# Editing an antibody Fv against Protocadherin Fat 4

The target is a cadherin domain of human Protocadherin Fat 4.

Target sequence: AQALYKVEINENTLTGTDIIQVFAADGDEGTNGQVRYGIVNGNTNQEFRIDSVTGAITVAKPLDREKTPTYHLTVQATDRGSTPRTDTSTVSIVLLDINDFVPVF

Starting Fv, with heavy (HC) and light (LC) chains each numbered sequentially: VH: QVQLVQSGAEVKKPGASVKVSCKASGYTFTNFSMHWVRQAPGQGLEWVGWILINSGRAFYAQKFRGRVTMTRDTSISTAYMELSRLRSDDTAVYYCARKNPYGSYTDMDYWGRGTLVTVSS VL: QAVLTQPPSVSGAPGQRVTISCTGSSSNIGAGDEVHWYQQLPGTAPKLLIYGDNKRPSGVPDRFSGSKSGTSASLAITGLQAEDEADYYCQSRDDDDGDLVFGGGTQLTVL

A model of the two together, with the target as the first chain:
Amino acid sequence: AQALYKVEINENTLTGTDIIQVFAADGDEGTNGQVRYGIVNGNTNQEFRIDSVTGAITVAKPLDREKTPTYHLTVQATDRGSTPRTDTSTVSIVLLDINDFVPVF
Amino acid sequence: QVQLVQSGAEVKKPGASVKVSCKASGYTFTNFSMHWVRQAPGQGLEWVGWILINSGRAFYAQKFRGRVTMTRDTSISTAYMELSRLRSDDTAVYYCARKNPYGSYTDMDYWGRGTLVTVSS
Amino acid sequence: QAVLTQPPSVSGAPGQRVTISCTGSSSNIGAGDEVHWYQQLPGTAPKLLIYGDNKRPSGVPDRFSGSKSGTSASLAITGLQAEDEADYYCQSRDDDDGDLVFGGGTQLTVL
Repeated sequence: AQALYKVEINENTLTGTDIIQVFAADGDEGTNGQVRYGIVNGNTNQEFRIDSVTGAITVAKPLDREKTPTYHLTVQATDRGSTPRTDTSTVSIVLLDINDFVPVF
Repeated sequence: QVQLVQSGAEVKKPGASVKVSCKASGYTFTNFSMHWVRQAPGQGLEWVGWILINSGRAFYAQKFRGRVTMTRDTSISTAYMELSRLRSDDTAVYYCARKNPYGSYTDMDYWGRGTLVTVSS
Repeated sequence: QAVLTQPPSVSGAPGQRVTISCTGSSSNIGAGDEVHWYQQLPGTAPKLLIYGDNKRPSGVPDRFSGSKSGTSASLAITGLQAEDEADYYCQSRDDDDGDLVFGGGTQLTVL
């Protein structure tokens, strides 16, 4: 597991796009199993969503770099054991400017 | 438009393996997860697993854990499902299906036409 | 086991309203997991009909609607047409193992 994840995406990244996956270290890769993920801070306008089982983060709403150029999401992973344990990571998302080149004749 | 083109039908003996391919076009392949769902003749739908195309990490239904491997080759926009130690009750049509970009991770908007895998001795 | 239960068949006359139930448990629909619906015409792949409990993809007529309450979901079809004759599947996620789960399917017959 990582304490910090970093990703850069274009501000025009389409809704539904998978941008990064977080992983909590309990050893159950490839299963739908023992850990549940949630975004608990930094997602005020809900521009991103996390799948509770896989930890995959997707774009949930259109992005606007002028409004919010950078996000710092706090992601919580909760162990589903009888004595649940919780750990957190930070996902830093930087929006890149769209640089559309249009030739001028 | 979005198309998922699957490999052709396969006939296998018990104990063998099969690898089914699913070539995507009409969208950016790496943006969306791919699911695999099977349907035995005259039966309902059964989820096999999914692969996060971006990361290459796969998640398998508990029933298939240890027998299935899902991979992809992003250079040719193709997802793969390999099922090993085949049994006669693995006879089914195997579908690939794309994650719905307007939904959550659990819904599938475009489906391949399916690949019939027949396991007989 | 805790599999989504659908009636094996339903029928209706053209123009009528039919509903198809999908009964789950506290480990799936009752845990707040979304329900999706698929239509499968004979000999074809399934087609997404309803997602996120009650949302329609582009191109799906508004005579198809979904709802969810408690541990159950329902697909309603109004203005029934001959081309609606198909198998219908509900689908959710099981919170215990994280697997996606389908209902057993409902065969809709139009008079």

All structures and binding effects here are computed rather than measured.

## In and around the CDR3 loops

Q: Design 1 combines HC p.Pro101Leu and LC p.Arg93His. Is this favourable compared with the reference, the best design so far (initially the starting Fv)?

A: No, it is predicted to be strongly unfavourable. LC Arg93 forms a salt bridge with target Asp51 and rests against Val53, while HC Pro101 only grazes target Thr15 and Gly16. The variant cannot be placed reliably. Mostly neutral histidine would probably lose the bridge, but neither edit is isolated.

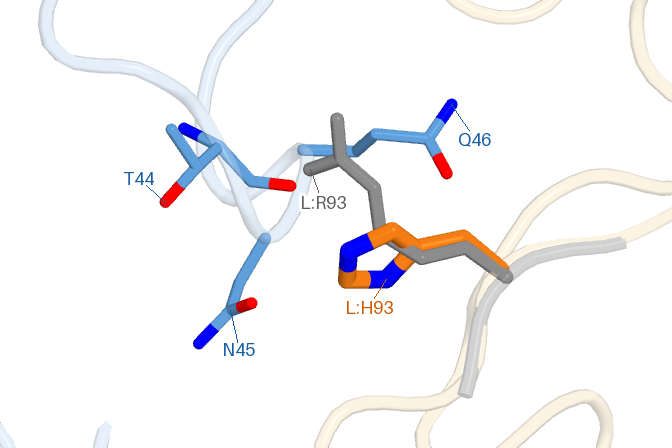
LC p.Arg93His near target Thr44, Asn45 and Gln46, with the old binder overlaid on the new pose (old side chain gray, new orange, target blue). Here and below, any dashes link polar atoms that lie close in one sampled model; the discussion ignores those that don't recur across predictions.

Q: Does design 2, HC p.Ser104Asp, gain or lose affinity?

A: Neither; predicted affinity is about unchanged. Like serine, aspartate at this CDR-H3 position only brushes target Arg49, forming no salt bridge. The reference stays.

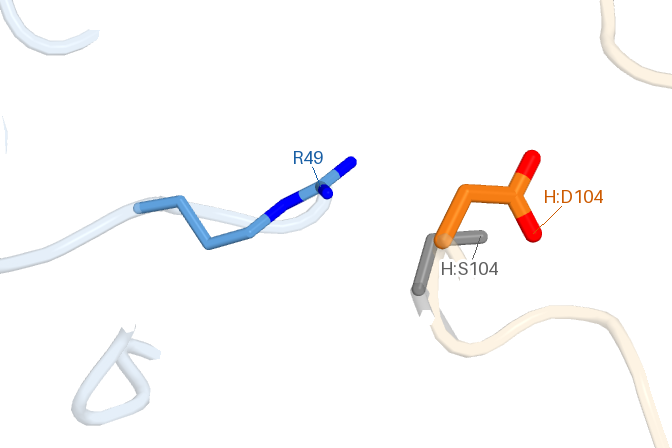
HC p.Ser104Asp with target Arg49.

Q: Does HC p.Ala58Ser, design 3, favour binding or disfavour it?

A: Neither, the prediction suggests. This CDR-H2 position makes no lasting target contact with either side chain, and the edit is dropped.

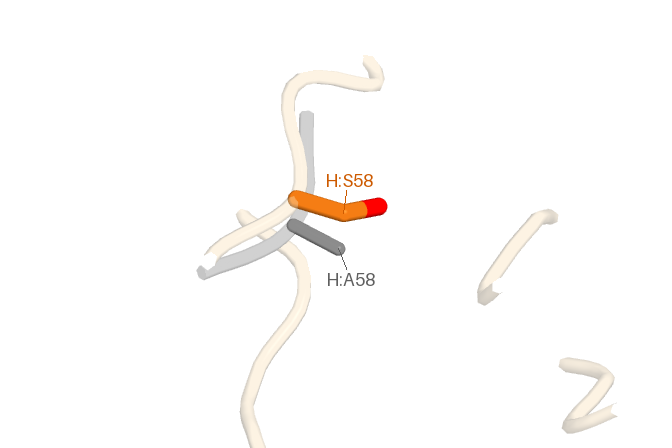
HC p.Ala58Ser, with no target residue close enough to draw.

Q: Does design 4, HC p.Tyr105His, retain, exceed or fall short of the reference's binding?

A: It is predicted to retain it. Tyrosine hydrogen-bonds to target Asp18 and lies against Asp18, Asp51, Ala56 and Thr58. Histidine sits against target Arg49, Ile50, Asp51 and Thr58, with hydrogen bonds to the latter pair that may compensate. Tyrosine stays.

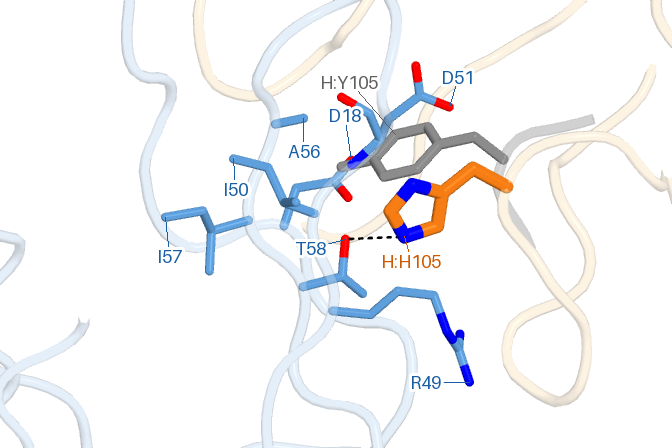
HC p.Tyr105His with target Asp18, Arg49, Asp51 and Thr58.

## Around the target's Gly16–Gln21 stretch

Q: What is the binding outcome of design 5, with HC p.Asn31Asp, p.Phe32Tyr and p.Lys99Thr?

A: A large predicted reduction. In the reference, HC Asn31 and Phe32 lie against target Thr17 and Gly16 respectively, while HC Lys99 bonds to the target's Gly16 backbone and pairs with its Asp18. No dependable complex emerges afterwards. Removing a positive charge and adding a negative one near that aspartate is a plausible cause.

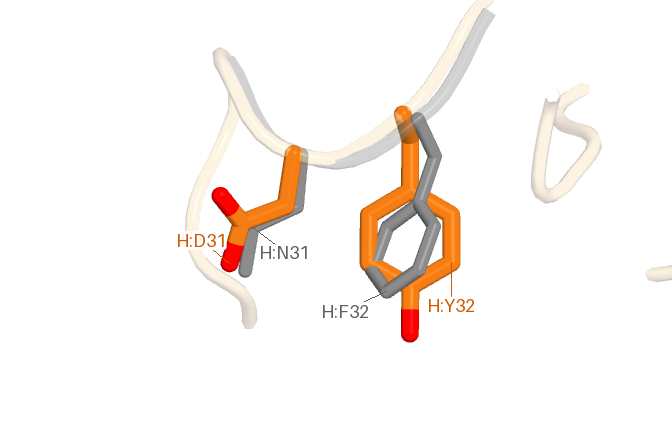
HC p.Asn31Asp and p.Phe32Tyr, with the old binder overlaid on the new pose and no target residue close enough to draw.

Q: Is design 6, HC p.Asn31Tyr, a favourable change?

A: No, it is computed to be unfavourable. Both residues touch target Thr17 and make a backbone-to-backbone hydrogen bond from CDR-H1 to target Asp18. HC Trp50 loses touch with target Asp51, but other contacts appear, so the cause is unclear.

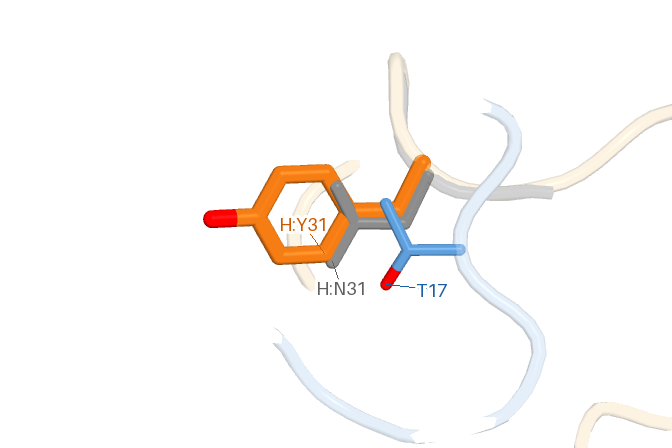
HC p.Asn31Tyr with target Thr17.

Q: Does design 7, HC p.Arg57Tyr with p.Lys99Arg, gain or lose affinity?

A: It gains predicted affinity and becomes the reference. HC Tyr57 leans on target Gln21, as arginine did. HC Arg99 keeps lysine's bonds to target Gly16 and Asp18, although it approaches the like-charged target Arg49. These similar contacts neither explain the gain nor assign it to one edit.

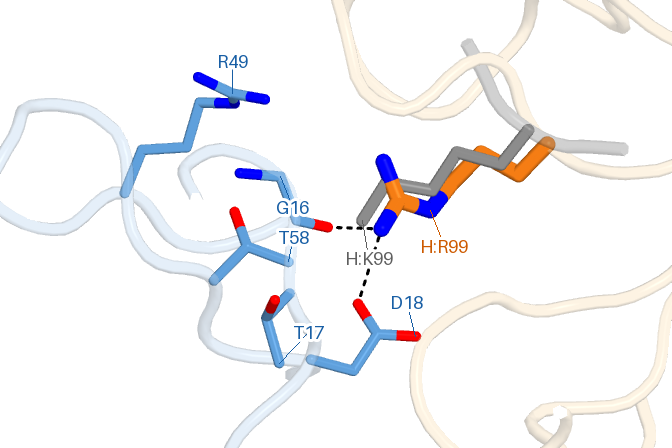
HC p.Lys99Arg with target Gly16, Asp18 and Arg49.

Q: Do HC p.Phe32Thr and p.Leu52Tyr, design 8, favour binding or disfavour it?

A: They strongly disfavour it in the prediction, which yields no trustworthy arrangement. Beforehand, HC Phe32 covers target Gly16, and HC Leu52 fits against target Gln21 and Ala56. Threonine may leave a gap, or tyrosine may crowd the leucine's site.

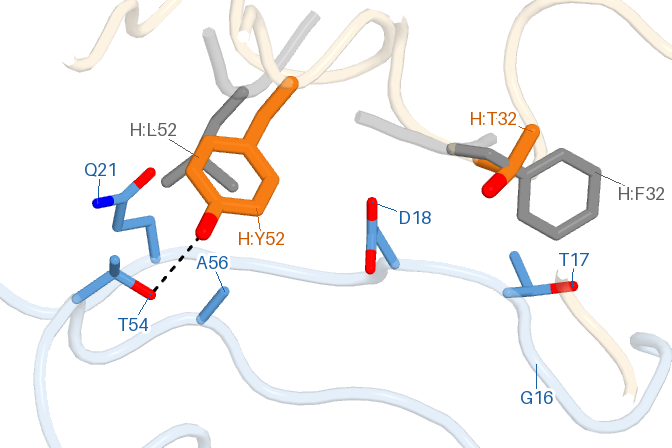
HC p.Leu52Tyr and p.Phe32Thr with target Gly16, Asp18, Gln21 and Ala56.

Q: Does design 9, HC p.Arg99Tyr, retain, exceed or fall short of the reference's binding?

A: It is predicted to fall far short, with no reliable placement. Tyrosine cannot replace arginine's salt bridge to target Asp18. Together with design 5, this suggests that HC position 99 needs a positive charge.

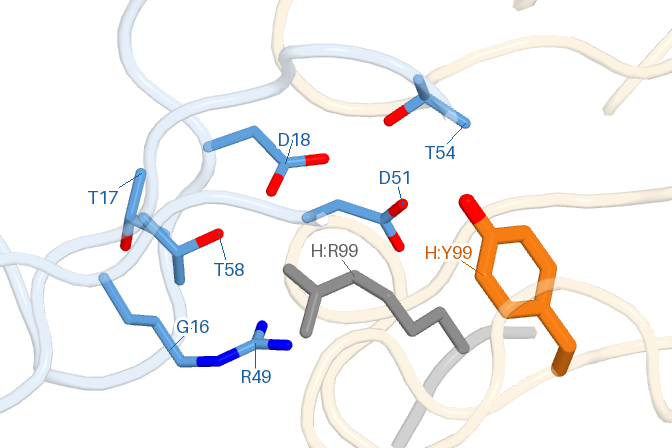
HC p.Arg99Tyr with target Gly16, Asp18 and Arg49.

Q: What is the binding outcome of design 10, HC p.Asn54Arg?

A: A predicted improvement, which is carried forward. Arginine preserves this CDR-H2 position's hydrogen bond to the target's Asp18 backbone and also lies against its Ile19. The longer aliphatic stem probably suits that hydrophobic neighbour.

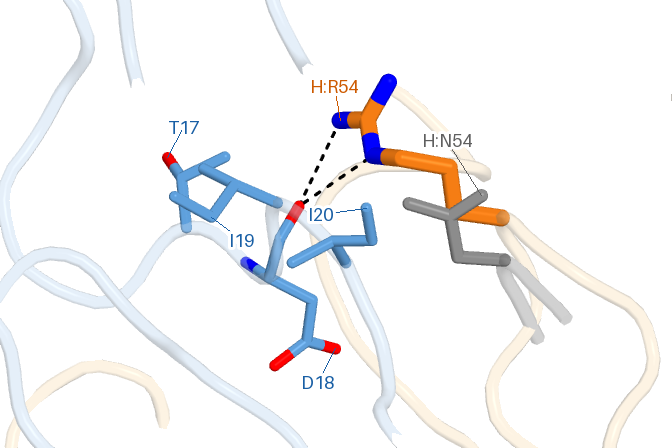
HC p.Asn54Arg with target Thr17, Asp18, Ile19 and Ile20.

## CDR-H3 and the target's Arg49–Thr58 stretch

Q: Is design 11, HC p.Tyr105Gly with LC p.Ala31Asp, favourable for binding?

A: It is modelled as neutral, and the reference stays. HC Tyr105 lies across target Arg49, Ile50, Asp51 and Thr58, bonding to that threonine and the nearby backbone. Glycine holds no stable contact, nor does either residue at LC position 31. New hydrogen bonds from HC Tyr57 to the backbone of target Asp28 and Glu29 may offset the loss.

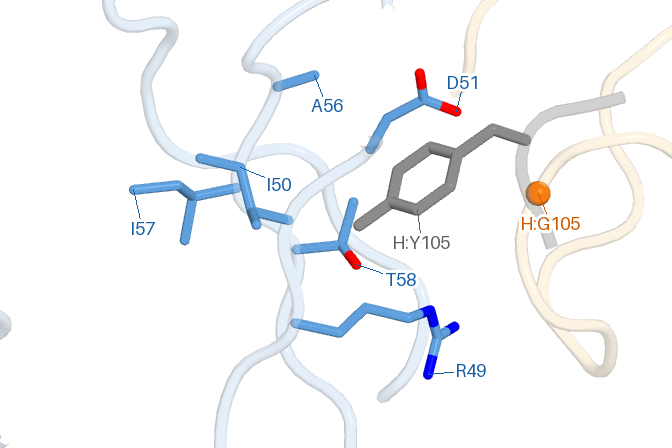
HC p.Tyr105Gly with target Arg49, Ile50, Asp51 and Thr58.

Q: Does design 12, with HC p.Ser55Asn, p.Ser104Asp and p.Tyr105Ser, gain or lose affinity?

A: Neither; computed affinity is about the same, and the edits are set aside. HC Asn55 hydrogen-bonds to target Gln21, which serine only skims. HC position 104 shifts its faint contact from target Arg49 to Asp51. HC Ser105 trades the ring's contacts for a hydrogen bond to target Asp51. Gains and losses may cancel.

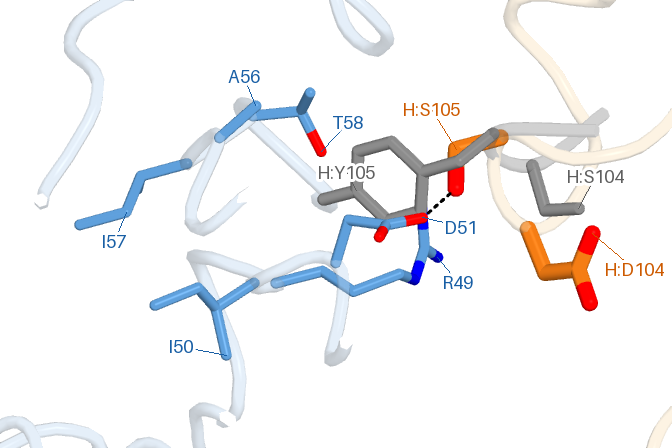
HC p.Tyr105Ser and p.Ser104Asp with target Arg49, Asp51 and Thr58.

Q: Do HC p.Pro101Thr and p.Tyr105Arg, design 13, favour binding or disfavour it?

A: They are predicted to disfavour it heavily, leaving no credible complex. Arginine might repel target Arg49, against which the tyrosine rests. Alternatively, HC Pro101 may hold CDR-H3 in shape despite scarcely touching the target, which would also fit design 1.

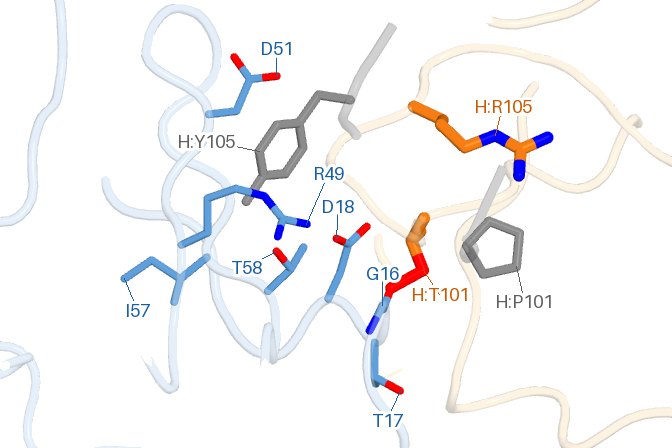
HC p.Tyr105Arg and p.Pro101Thr with target Gly16, Asp18, Arg49 and Asp51.

## Across the HC and LC loops

Q: Does design 14, HC p.Ser33Lys, retain, exceed or fall short of the reference's binding?

A: Its predicted binding falls short. Lysine keeps serine's backbone hydrogen bond to target Asp18 and adds packing and a salt bridge there. However, HC Gly103 and Tyr105 lose hydrogen bonds to target Arg49, and HC Leu52 moves from target Gln21 to Ile20. Accommodating the longer side chain may cost more than the bridge returns.

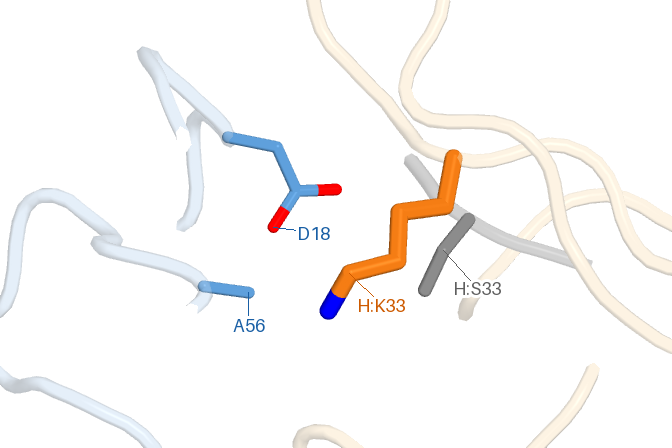
HC p.Ser33Lys with target Asp18 and Ala56.

Q: What is the binding outcome of design 15, with HC p.Ser55Asn, p.Tyr102Gly and p.Ser104Asp?

A: A computed improvement, so all three edits enter the reference. HC Asn55 turns a glancing contact with target Gln21 into a hydrogen bond, and HC Arg54 settles against target Asp18. HC position 102 still lacks a lasting contact, and HC position 104 still only grazes target Arg49. Amide pairing with the glutamine may help, but it also occurs in design 12, and no single edit can take the credit.

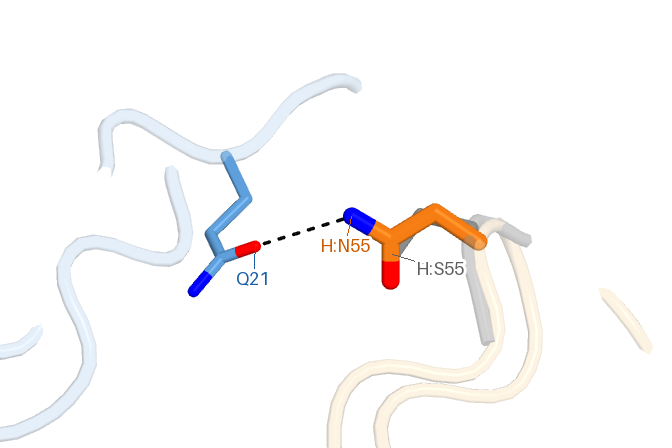
HC p.Ser55Asn with target Gln21.

Q: Is design 16, with HC p.Arg54Asn, p.Tyr57Arg and p.Tyr105Phe, a favourable change?

A: No, the prediction is unfavourable. HC Asn54 keeps its hydrogen bond but loses arginine's packing against target Asp18 and Ile19. HC Arg57 stays on target Phe23 and pairs with Asp28, but leaves Gln21. HC Phe105 keeps the ring contacts without tyrosine's hydrogen bonds. Undoing design 10 probably contributes.

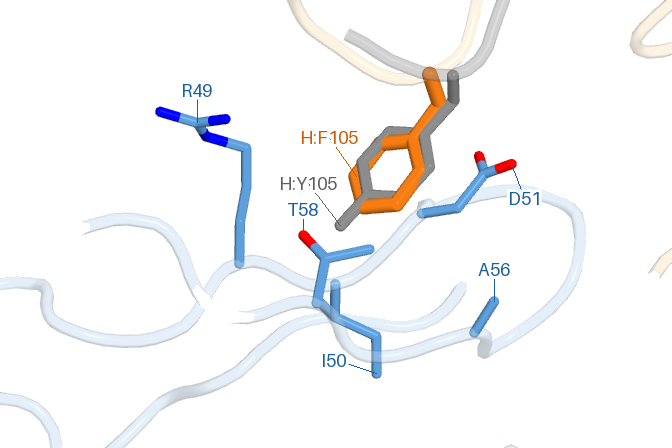
HC p.Tyr105Phe with target Arg49, Ile50, Asp51 and Thr58.

Q: Does design 17, LC p.Arg93Met, gain or lose affinity?

A: It loses a great deal of predicted affinity, and its position on the target becomes uncertain. Methionine could mimic arginine's contact with target Val53 but not its salt bridge to Asp51. Charge therefore seems to matter here, consistent with design 1.

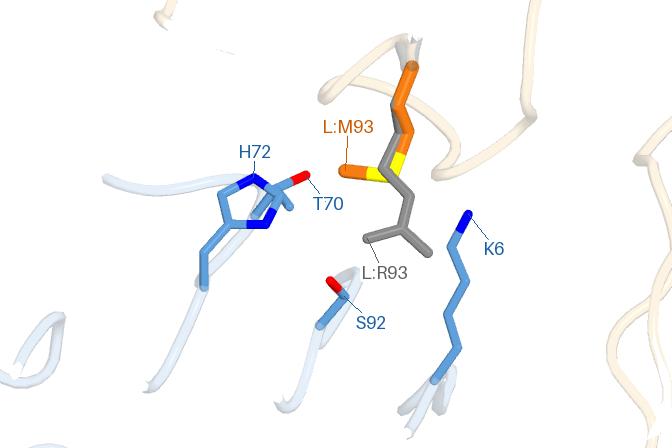
LC p.Arg93Met near target Lys6, Thr70, His72 and Ser92, with the old binder overlaid on the new pose.

Q: Do HC p.Phe32Tyr and p.Tyr105His, design 18, favour binding or disfavour it?

A: Neither, as modelled, so the reference stays. HC Tyr32 covers target Gly16 and Thr17 as phenylalanine does. HC His105 preserves the ring packing but exchanges tyrosine's hydrogen bonds for bonding to the target's Asp51 backbone. HC Asp104 gains a salt bridge with target Arg49, without net benefit.

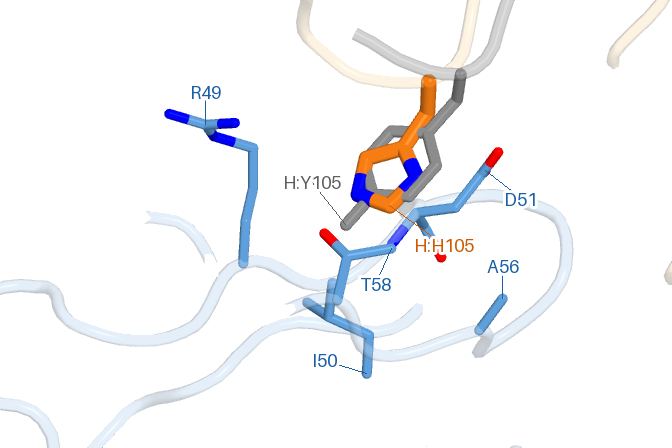
HC p.Tyr105His with target Arg49, Ile50, Asp51 and Thr58.

## The whole interface

Design 15 is the best overall and is predicted to bind far better than the start. It carries HC p.Asn54Arg, p.Ser55Asn, p.Arg57Tyr, p.Lys99Arg, p.Tyr102Gly and p.Ser104Asp, with LC unchanged.

Final sequence: VH: QVQLVQSGAEVKKPGASVKVSCKASGYTFTNFSMHWVRQAPGQGLEWVGWILIRNGYAFYAQKFRGRVTMTRDTSISTAYMELSRLRSDDTAVYYCARRNPGGDYTDMDYWGRGTLVTVSS VL: QAVLTQPPSVSGAPGQRVTISCTGSSSNIGAGDEVHWYQQLPGTAPKLLIYGDNKRPSGVPDRFSGSKSGTSASLAITGLQAEDEADYYCQSRDDDDGDLVFGGGTQLTVL

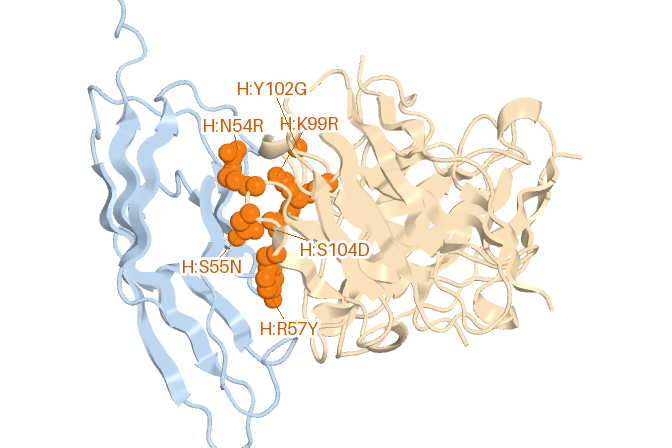
The final complex, with the target pale blue, the binder pale orange and side chains that differ from the start as orange spheres.

Above all, the predictions favour positive side chains facing the target's aspartates: arginine or lysine at HC 99 for Asp18, and arginine at LC 93 for Asp51. In CDR-H2 they favour HC Arg54 against target Ile19. HC Asn55 and Tyr57 also appear to suit the surface around target Gln21, though both are supported only in combinations. LC Asp95 and Asp96 engage target Arg36 and Arg80 but remain untested.

HC 105 is tolerant despite its broad contacts, accepting histidine and, alongside other edits, glycine or serine. The predictions favour keeping an aromatic ring at HC 32, leucine at HC 52 and proline at HC 101, again on evidence from combined edits. They argue against tyrosine at HC 31, lysine at HC 33 and, most strongly, removing the positive charge at HC 99 or LC 93.